The target was bacterial ferrous iron transport protein A.

Target sequence: MALHRFRRRSRAGSDRKCPPDKPNLTQAQIDRPVLITGIDSTDQEMIDFLFTLGCFAGETITLISILADNYIIHVKGARYSIDTDLAKAILI

Starting antibody Fv, numbered sequentially along each chain: VH: EVQLVQSGAEVKKPGSSVKVSCKASGYTYDNTYFHWVRQAPGQGLEWIGEIILKGGFTNYNQKFKDRATLTVDKSTSTAYMELSSLRSEDTAVYYCARIDFYYDTYTKNEIWGQGTLVTVSS VL: DIQMTQSPSSVSASVGDRVTITCKASQGIYEFLAWYQQKPGKSPKLLIYAAIYLQSGVPSRFSDSGSGTDFTLTISSLQPEDFATYFCQQHLDDPRTFGGGTKVEIK

The two are predicted to dock like this:
Amino acid sequence: MALHRFRRRSRAGSDRKCPPDKPNLTQAQIDRPVLITGIDSTDQEMIDFLFTLGCFAGETITLISILADNYIIHVKGARYSIDTDLAKAILI
Amino acid sequence: EVQLVQSGAEVKKPGSSVKVSCKASGYTYDNTYFHWVRQAPGQGLEWIGEIILKGGFTNYNQKFKDRATLTVDKSTSTAYMELSSLRSEDTAVYYCARIDFYYDTYTKNEIWGQGTLVTVSS
Amino acid sequence: DIQMTQSPSSVSASVGDRVTITCKASQGIYEFLAWYQQKPGKSPKLLIYAAIYLQSGVPSRFSDSGSGTDFTLTISSLQPEDFATYFCQQHLDDPRTFGGGTKVEIK
């Protein structure tokens, strides 16, 4: 079996001309499921908490709404309220 | 560069347990995921569950939750799948797969082990 | 559980043919579908994941389309190495589930 992917999708005129920070859940479209690509944090307690919610790479997550600094998410068939620091840790 | 090597075929009696190993050659990261999938003879694929190397967090197909146990040994980069209370319908090839995501390239790297035949017969 | 129904169960085709395989989900799964190829005695091989992730080394003759519940895999010009069984898999929700497979055979 070949290692299936070592290169990104071909994109002429990449939107990477401006090197942005890694996309995270705070930048997600409301009501549009996205794939989690990883957890970007050095805080092990935060990482473990997100894992208990089912926020694994390859899992889908949906941002339902933003109420003040609370991000209402749907993951693994349940809804949770997470703060901005947690939402920023969820890479998309 | 990375390969997954699974333990050899096993013949088991009903009611017993089997533990299949899946060793990653090469480097593994703490956020490495292992998935387990089985395929009965002449049939399709059935997802058993997944485990992350760091901390051993698991997610199971509810069908298997009472009988399957996924574990990892981080020191040897080896994932294990144990299935208890075996019955004839558990006869299948059991596969492990390692999945990595590359954020900056929007790519998924998925590598499968060679499969382990488990035969359950009286 | 989200049920995945593939059709046809098999197709006989010649080298150079255009082959279309369909997969239907029992509920909406947006674009969260993967396609796998499996040759006899071998492990599955990922072809396409979530419609936006292309696998390196997968020939351009493989493409997919669809969203919601109805999806297709198309092989635009069948090659000898493409004779295999193809599975779809939904990965929106747990448990992840596969279609029953479509065997592409030499006519």

Every structure and binding outcome here came from prediction, not from measurement.

The first trial, light-chain I52→S in CDR-L2, left predicted affinity about the same. The isoleucine had only grazed target R9, and the serine found no lasting partner. The pose shifted and light-chain Y49 lost its hydrogen bond to the backbone of target G58, at no evident net cost. The starting design remained the parent, the best design so far and the one on which the next variant was built.

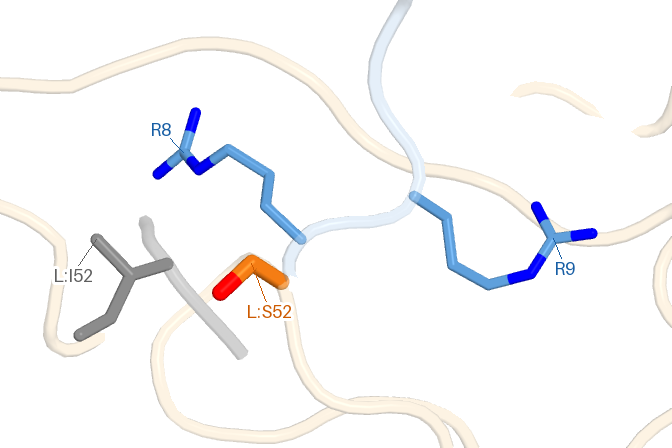
Light-chain I52→S is shown near target R8 and R9, with the old side chain gray, the new one orange and the target's residues blue. Only one of the repeated predictions is pictured each time, with dashes for its possible hydrogen bonds; the discussion ignores those that don't recur across predictions.

Heavy-chain K108→E + N109→W underperformed in silico and was dropped. Neither CDR-H3 residue had held a steady contact with the target, and the variant could not be placed reliably, so the contacts did not explain the loss. A charge reversal beside a bulky new ring may have disturbed the loop itself.

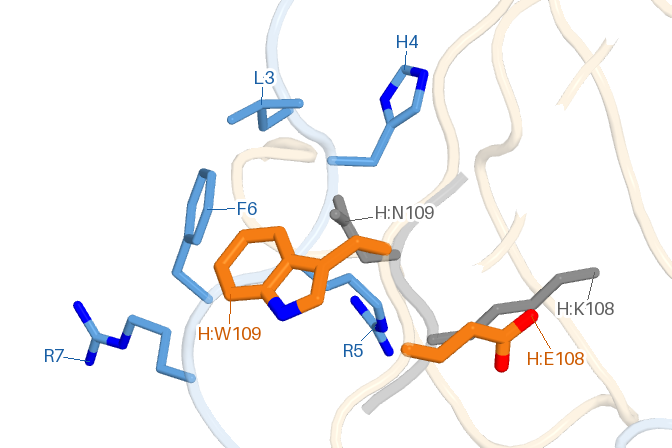
Heavy-chain K108→E + N109→W is laid onto the parent's pose, near target residues L3 to R7.

With heavy-chain T105→L, the prediction was essentially unchanged. The threonine had brushed target R7 and R9, whereas the leucine lay against target L35 and T37 and made a main-chain hydrogen bond with the latter. However, heavy-chain F101 lost its own contact with target T37, so the gain may have been only a trade. The parent was kept.

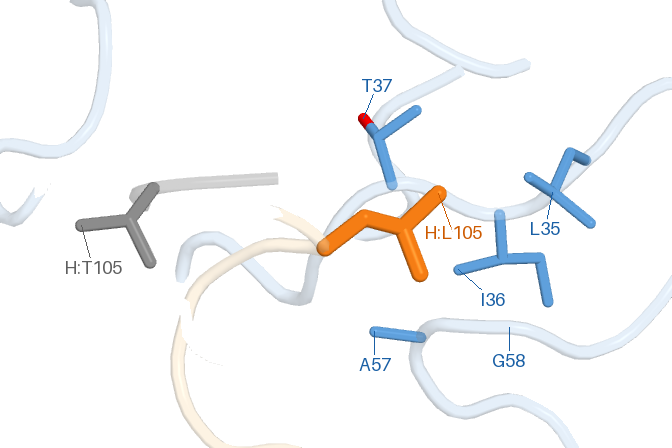
Heavy-chain T105→L is shown beside target L35 and T37, with the parent laid onto the new pose.

Heavy-chain N59→W + F101→Y came out far ahead in the prediction and became the parent. In CDR-H2, the asparagine had scarcely reached target K76, while the tryptophan rested against target G54, F56 and K76. A broad indole ring suits such a surface, made of a glycine, an aromatic ring and a lysine's long carbon chain. In CDR-H3, the tyrosine covered target T37, A57 and G58 just as the phenylalanine had. The new contacts pointed to the tryptophan, but this trial alone could not divide the credit.

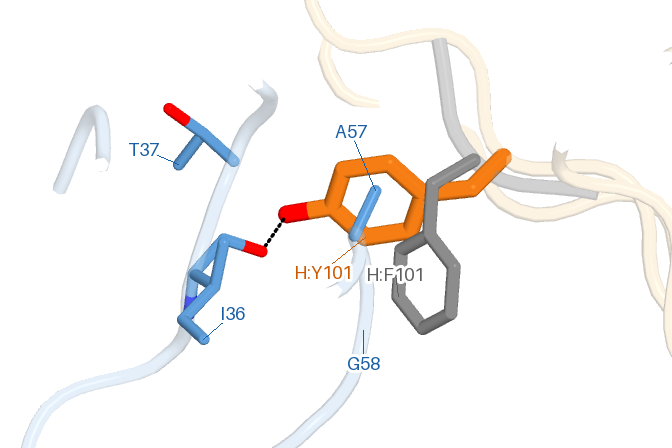
Heavy-chain F101→Y is shown beside target T37, A57 and G58, with the previous binder laid onto the new pose.

The reversion heavy-chain W59→N lowered predicted affinity. The asparagine still touched target F56 and K76 and even hydrogen-bonded to the lysine, but it left target G54 uncovered. As the pose moved, heavy-chain Y33 and F57 gained contacts, while others disappeared, including a salt bridge from heavy-chain K54 to target D48. Because heavy-chain Y101 stayed in place, this comparison showed that the tryptophan contributed in its own right, and it was retained.

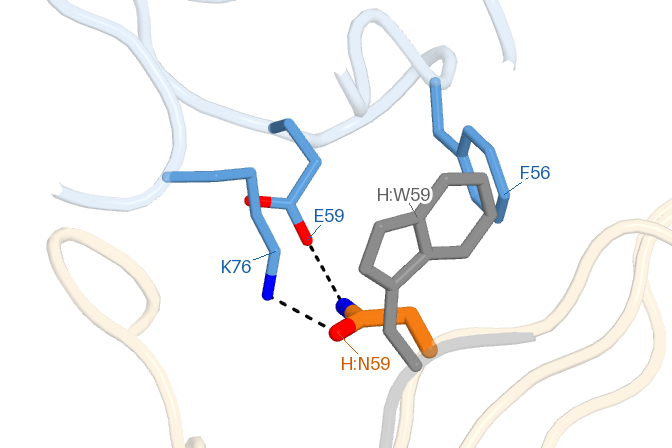
Heavy-chain W59→N is shown near target F56, E59 and K76, with the parent laid onto the new pose.

Light-chain F32→H gave a far poorer predicted binder and was discarded. The CDR-L1 phenylalanine had nestled against target P33, V34, L35 and T60, a largely nonpolar patch. With histidine, no dependable pose emerged. The smaller, more polar ring was probably a poor match for that surface, even though it is also aromatic.

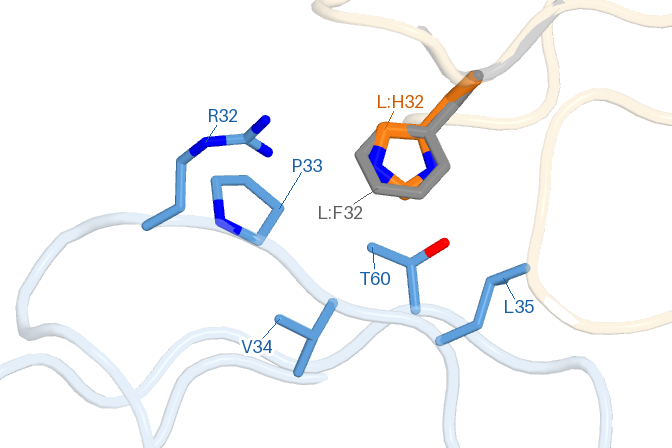
Light-chain F32→H is laid onto the parent's pose, beside target P33, V34, L35 and T60.

Heavy-chain K54→Y was predicted to weaken binding. The lysine had met a target helix, with a hydrogen bond to Q44, a salt bridge to D48 and packing against F51. Tyrosine reached the same residues but offered the aspartate a neutral hydrogen bond in place of an opposite charge. This suggested that the positive charge mattered, although light-chain Y49 also lost its bond to target G58. The lysine stayed.

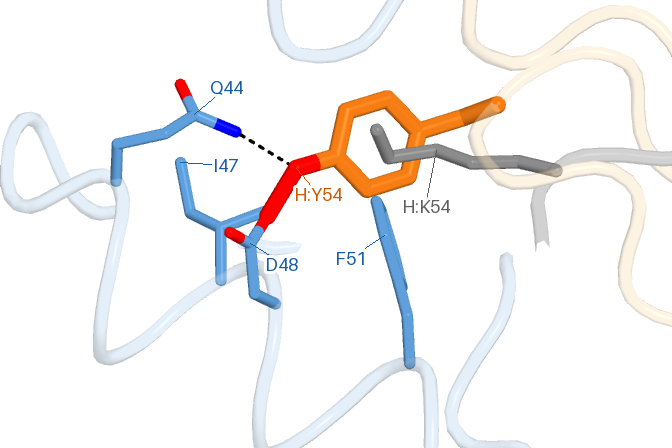
Heavy-chain K54→Y is shown with target Q44, I47, D48 and F51.

Predicted affinity was also lower after light-chain D94→S, which was not kept. The CDR-L3 aspartate had formed a salt bridge with target K76, and the serine made no persistent contact. Loss of that charge pair was the simplest explanation, though the shifted pose also took heavy-chain Y103 off target G38 and onto target P19.

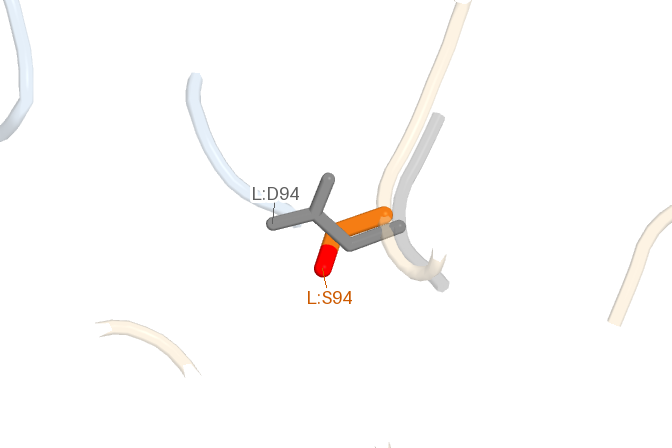
Light-chain D94→S is shown with the parent laid onto the new pose and no target residue close enough to draw.

Heavy-chain Y101→R fell far behind the parent in the prediction. The tyrosine had lain over target T37, A57 and G58, and the arginine variant had no trustworthy placement. Both phenylalanine and tyrosine had fitted here, so these small residues seemed to favor a flat ring over a flexible, charged chain.

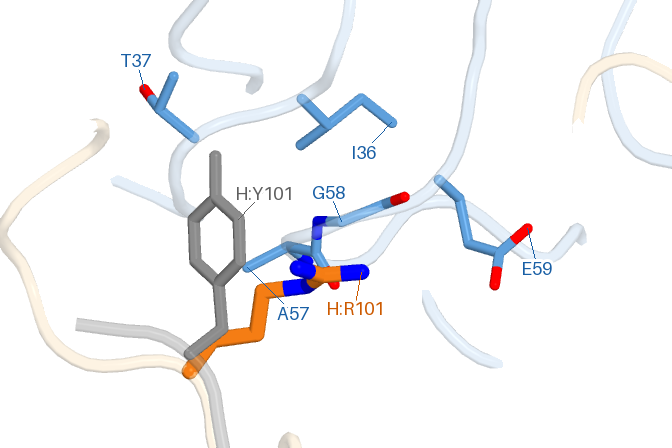
Heavy-chain Y101→R is laid onto the parent's pose, near target T37, A57, G58 and E59.

Heavy-chain Y103→I + light-chain Y49→G underperformed by a wide margin in silico and was set aside. The heavy-chain tyrosine had touched target T37 and G38, and the light-chain tyrosine, a framework residue, had hydrogen-bonded to the backbone of target G58. With both rings removed at once and no reliable pose to inspect, the loss could not be assigned to either substitution.

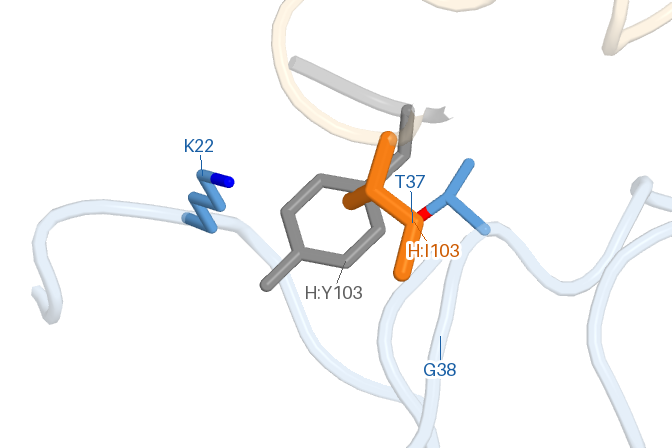
Heavy-chain Y103→I is laid onto the parent's pose, near target K22, T37 and G38.

Light-chain Y49→I alone made a poorer predicted binder, so the tyrosine remained. Isoleucine touched target H4 but had no hydroxyl to offer the backbone of target G58. That bond had vanished without a penalty in the first trial, so the size and shape of the tyrosine may have mattered as well.

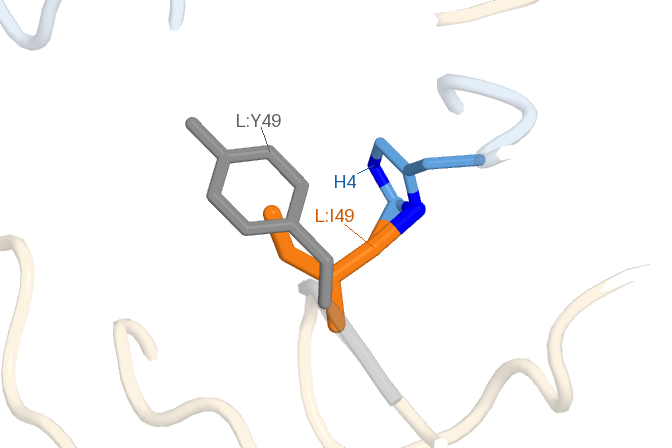
Light-chain Y49→I is shown beside target H4, with the parent laid onto the new pose.

Heavy-chain F57→W + light-chain Y53→L came out about level in the prediction and was not adopted. The tryptophan kept the phenylalanine's contacts with target F51 and T52 and extended to target D48, while neither residue at light-chain position 53 engaged the target steadily. Elsewhere, light-chain D93 and D94 gained packing, but heavy-chain Y103 and light-chain Y49 lost contacts. These changes may have offset one another.

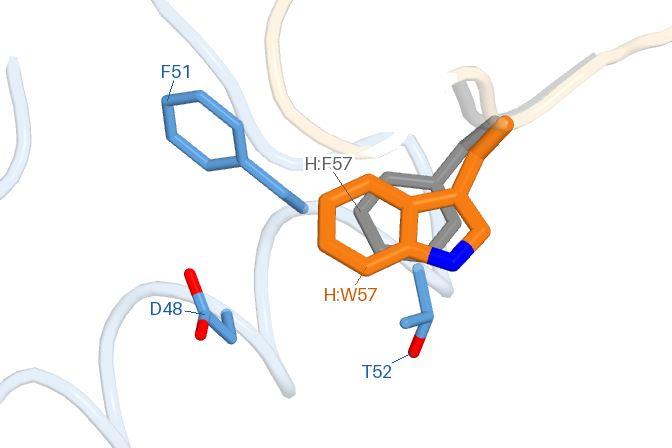
Heavy-chain F57→W is shown against target D48, F51 and T52, with the parent laid onto the new pose.

For heavy-chain W59→N + light-chain Y53→I, predicted affinity was far lower, and the parent stood. The variant gave up the tryptophan that had covered target G54, F56 and K76, and its pose was uncertain. The same reversion alone had cost less, which hinted that the isoleucine added to the damage. The contacts did not say how, since light-chain Y53 had no steady partner in the parent.

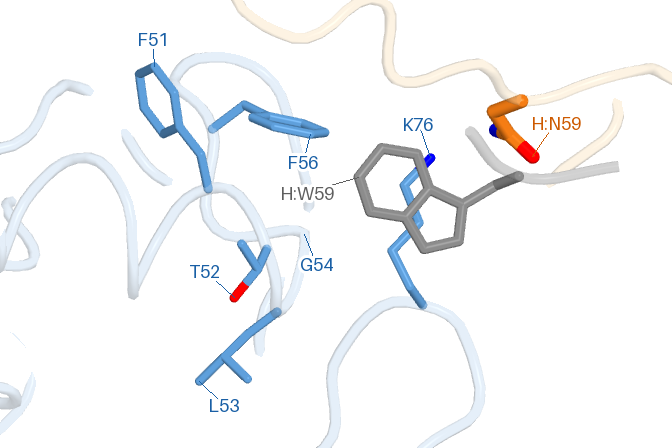
Heavy-chain W59→N is shown near target G54, F56 and K76.

Light-chain Y53→W made no appreciable difference to predicted binding. The larger ring reached target T37, where the tyrosine had made no lasting contact. As with leucine at heavy-chain position 105, new packing on this threonine did not translate into an advantage, and the substitution was left out.

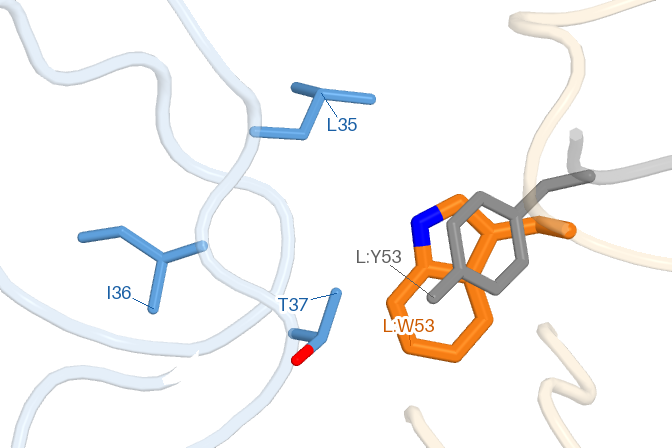
Light-chain Y53→W is shown near target L35, I36 and T37, with the parent laid onto the new pose.

Heavy-chain K54→R outperformed the parent in silico and was carried forward. Arginine preserved the hydrogen bond to target Q44, the salt bridge to target D48 and the contact with target F51, and it added packing against target I47. Light-chain D94 also settled against target K76. Read alongside the tyrosine variant, this suggested that the helix favored a positive charge, and that arginine's longer reach and flat guanidinium group let it cover more of the surface.

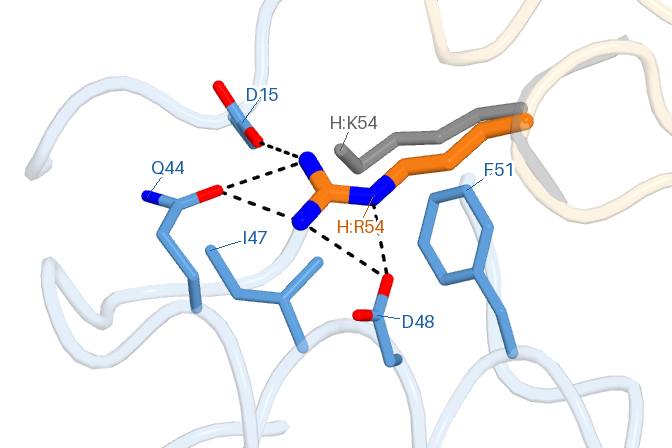
Heavy-chain K54→R is shown with target Q44, I47, D48 and F51, with the previous binder laid onto the new pose.

Light-chain A51→G neither raised nor lowered predicted affinity noticeably. Neither residue at this CDR-L2 position made a steady contact with the target, so removing the methyl group apparently changed little despite a shift in pose. The alanine was kept.

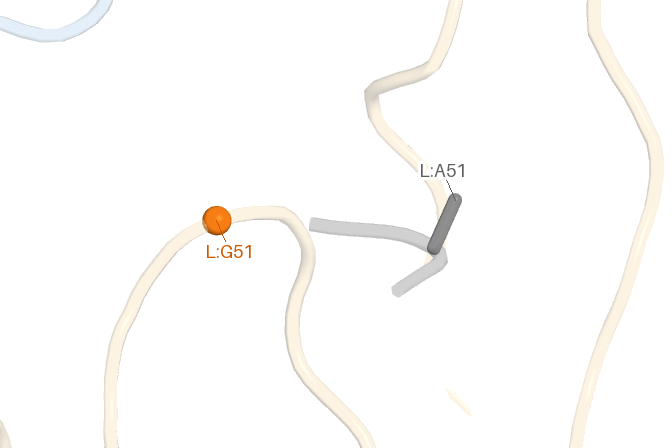
Light-chain A51→G is shown with the parent laid onto the new pose and no target residue within drawing range.

Heavy-chain Y103→S was predicted to strengthen binding, and the variant became the parent. By this stage the tyrosine only skimmed target R16, K22, T37 and G38. The serine hydrogen-bonded to the backbone of target T37, while its own backbone bonded to target K22. The small side chain probably let CDR-H3 come close enough to exchange loose contacts for well-directed polar ones.

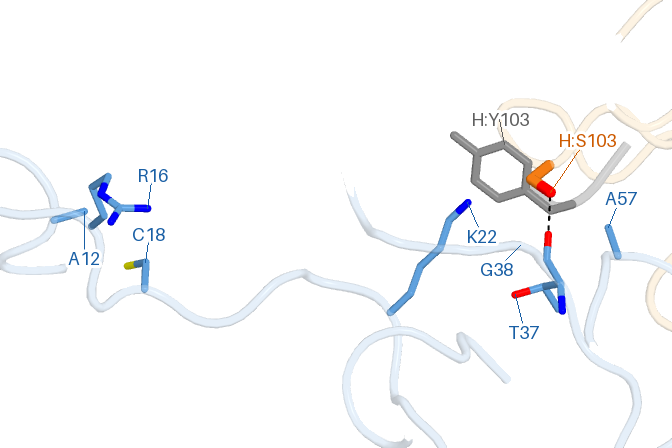
Heavy-chain Y103→S is shown near target R16, K22, T37 and G38.

Heavy-chain R54→K + Y106→P produced a much poorer predicted binder and was rejected. It withdrew the arginine from the target helix and removed a tyrosine that had leaned on target K22 and T37, and no convincing pose was found. Lysine had been workable in earlier parents, so suspicion fell on the proline, which both removes the aromatic ring and constrains the backbone. That substitution was not tested alone, however.

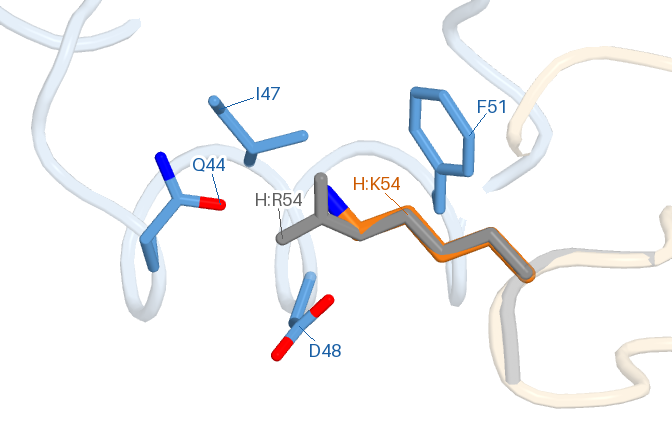
Heavy-chain R54→K is laid onto the parent's pose, beside target Q44, I47, D48 and F51.

The best design of the series carried heavy-chain K54→R + N59→W + F101→Y + Y103→S, with the light chain unchanged. Its predicted affinity was far higher than that of the starting design, and its interface was modelled with confidence.

Final sequence: VH: EVQLVQSGAEVKKPGSSVKVSCKASGYTYDNTYFHWVRQAPGQGLEWIGEIILRGGFTWYNQKFKDRATLTVDKSTSTAYMELSSLRSEDTAVYYCARIDYYSDTYTKNEIWGQGTLVTVSS VL: DIQMTQSPSSVSASVGDRVTITCKASQGIYEFLAWYQQKPGKSPKLLIYAAIYLQSGVPSRFSDSGSGTDFTLTISSLQPEDFATYFCQQHLDDPRTFGGGTKVEIK

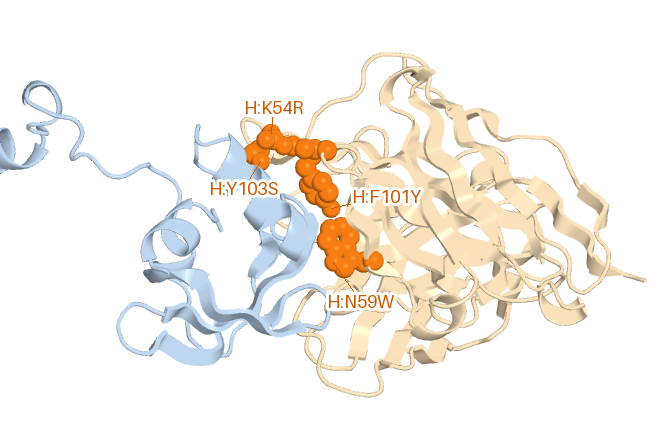
The whole final complex is shown with the target pale blue, the binder pale orange and the side chains that differ from the start as orange spheres.

Against this target, the predictions favored aromatic side chains on the nonpolar patches. Heavy-chain W59 covered target G54, F56 and K76, heavy-chain Y101 lay over target A57 and G58, and light-chain F32 sat on target P33 to L35 and T60. Light-chain Y49 added a hydrogen bond to the backbone of target G58. At heavy-chain position 57, either phenylalanine or tryptophan could lie on target F51 and T52.

Around those rings, the predictions favored matched charges and close hydrogen bonds. Heavy-chain position 54 did best with a long, positive arginine facing target D48, light-chain position 94 with an acid facing target K76, and heavy-chain position 103 with a small serine beside the backbone of target T37. The final model also paired heavy-chain E50 with target K76, light-chain E31 with target R32 and light-chain R96 with target E59, though these positions were never varied.

The predictions argued against putting polar or charged residues in place of the well-packed rings, replacing light-chain Y49 with a smaller aliphatic residue, neutralizing the salt bridges and, less certainly, placing proline at heavy-chain position 106. Extra bulk near target T37 brought no predicted gain, so a new contact was best judged together with whatever the rest of the interface gave up.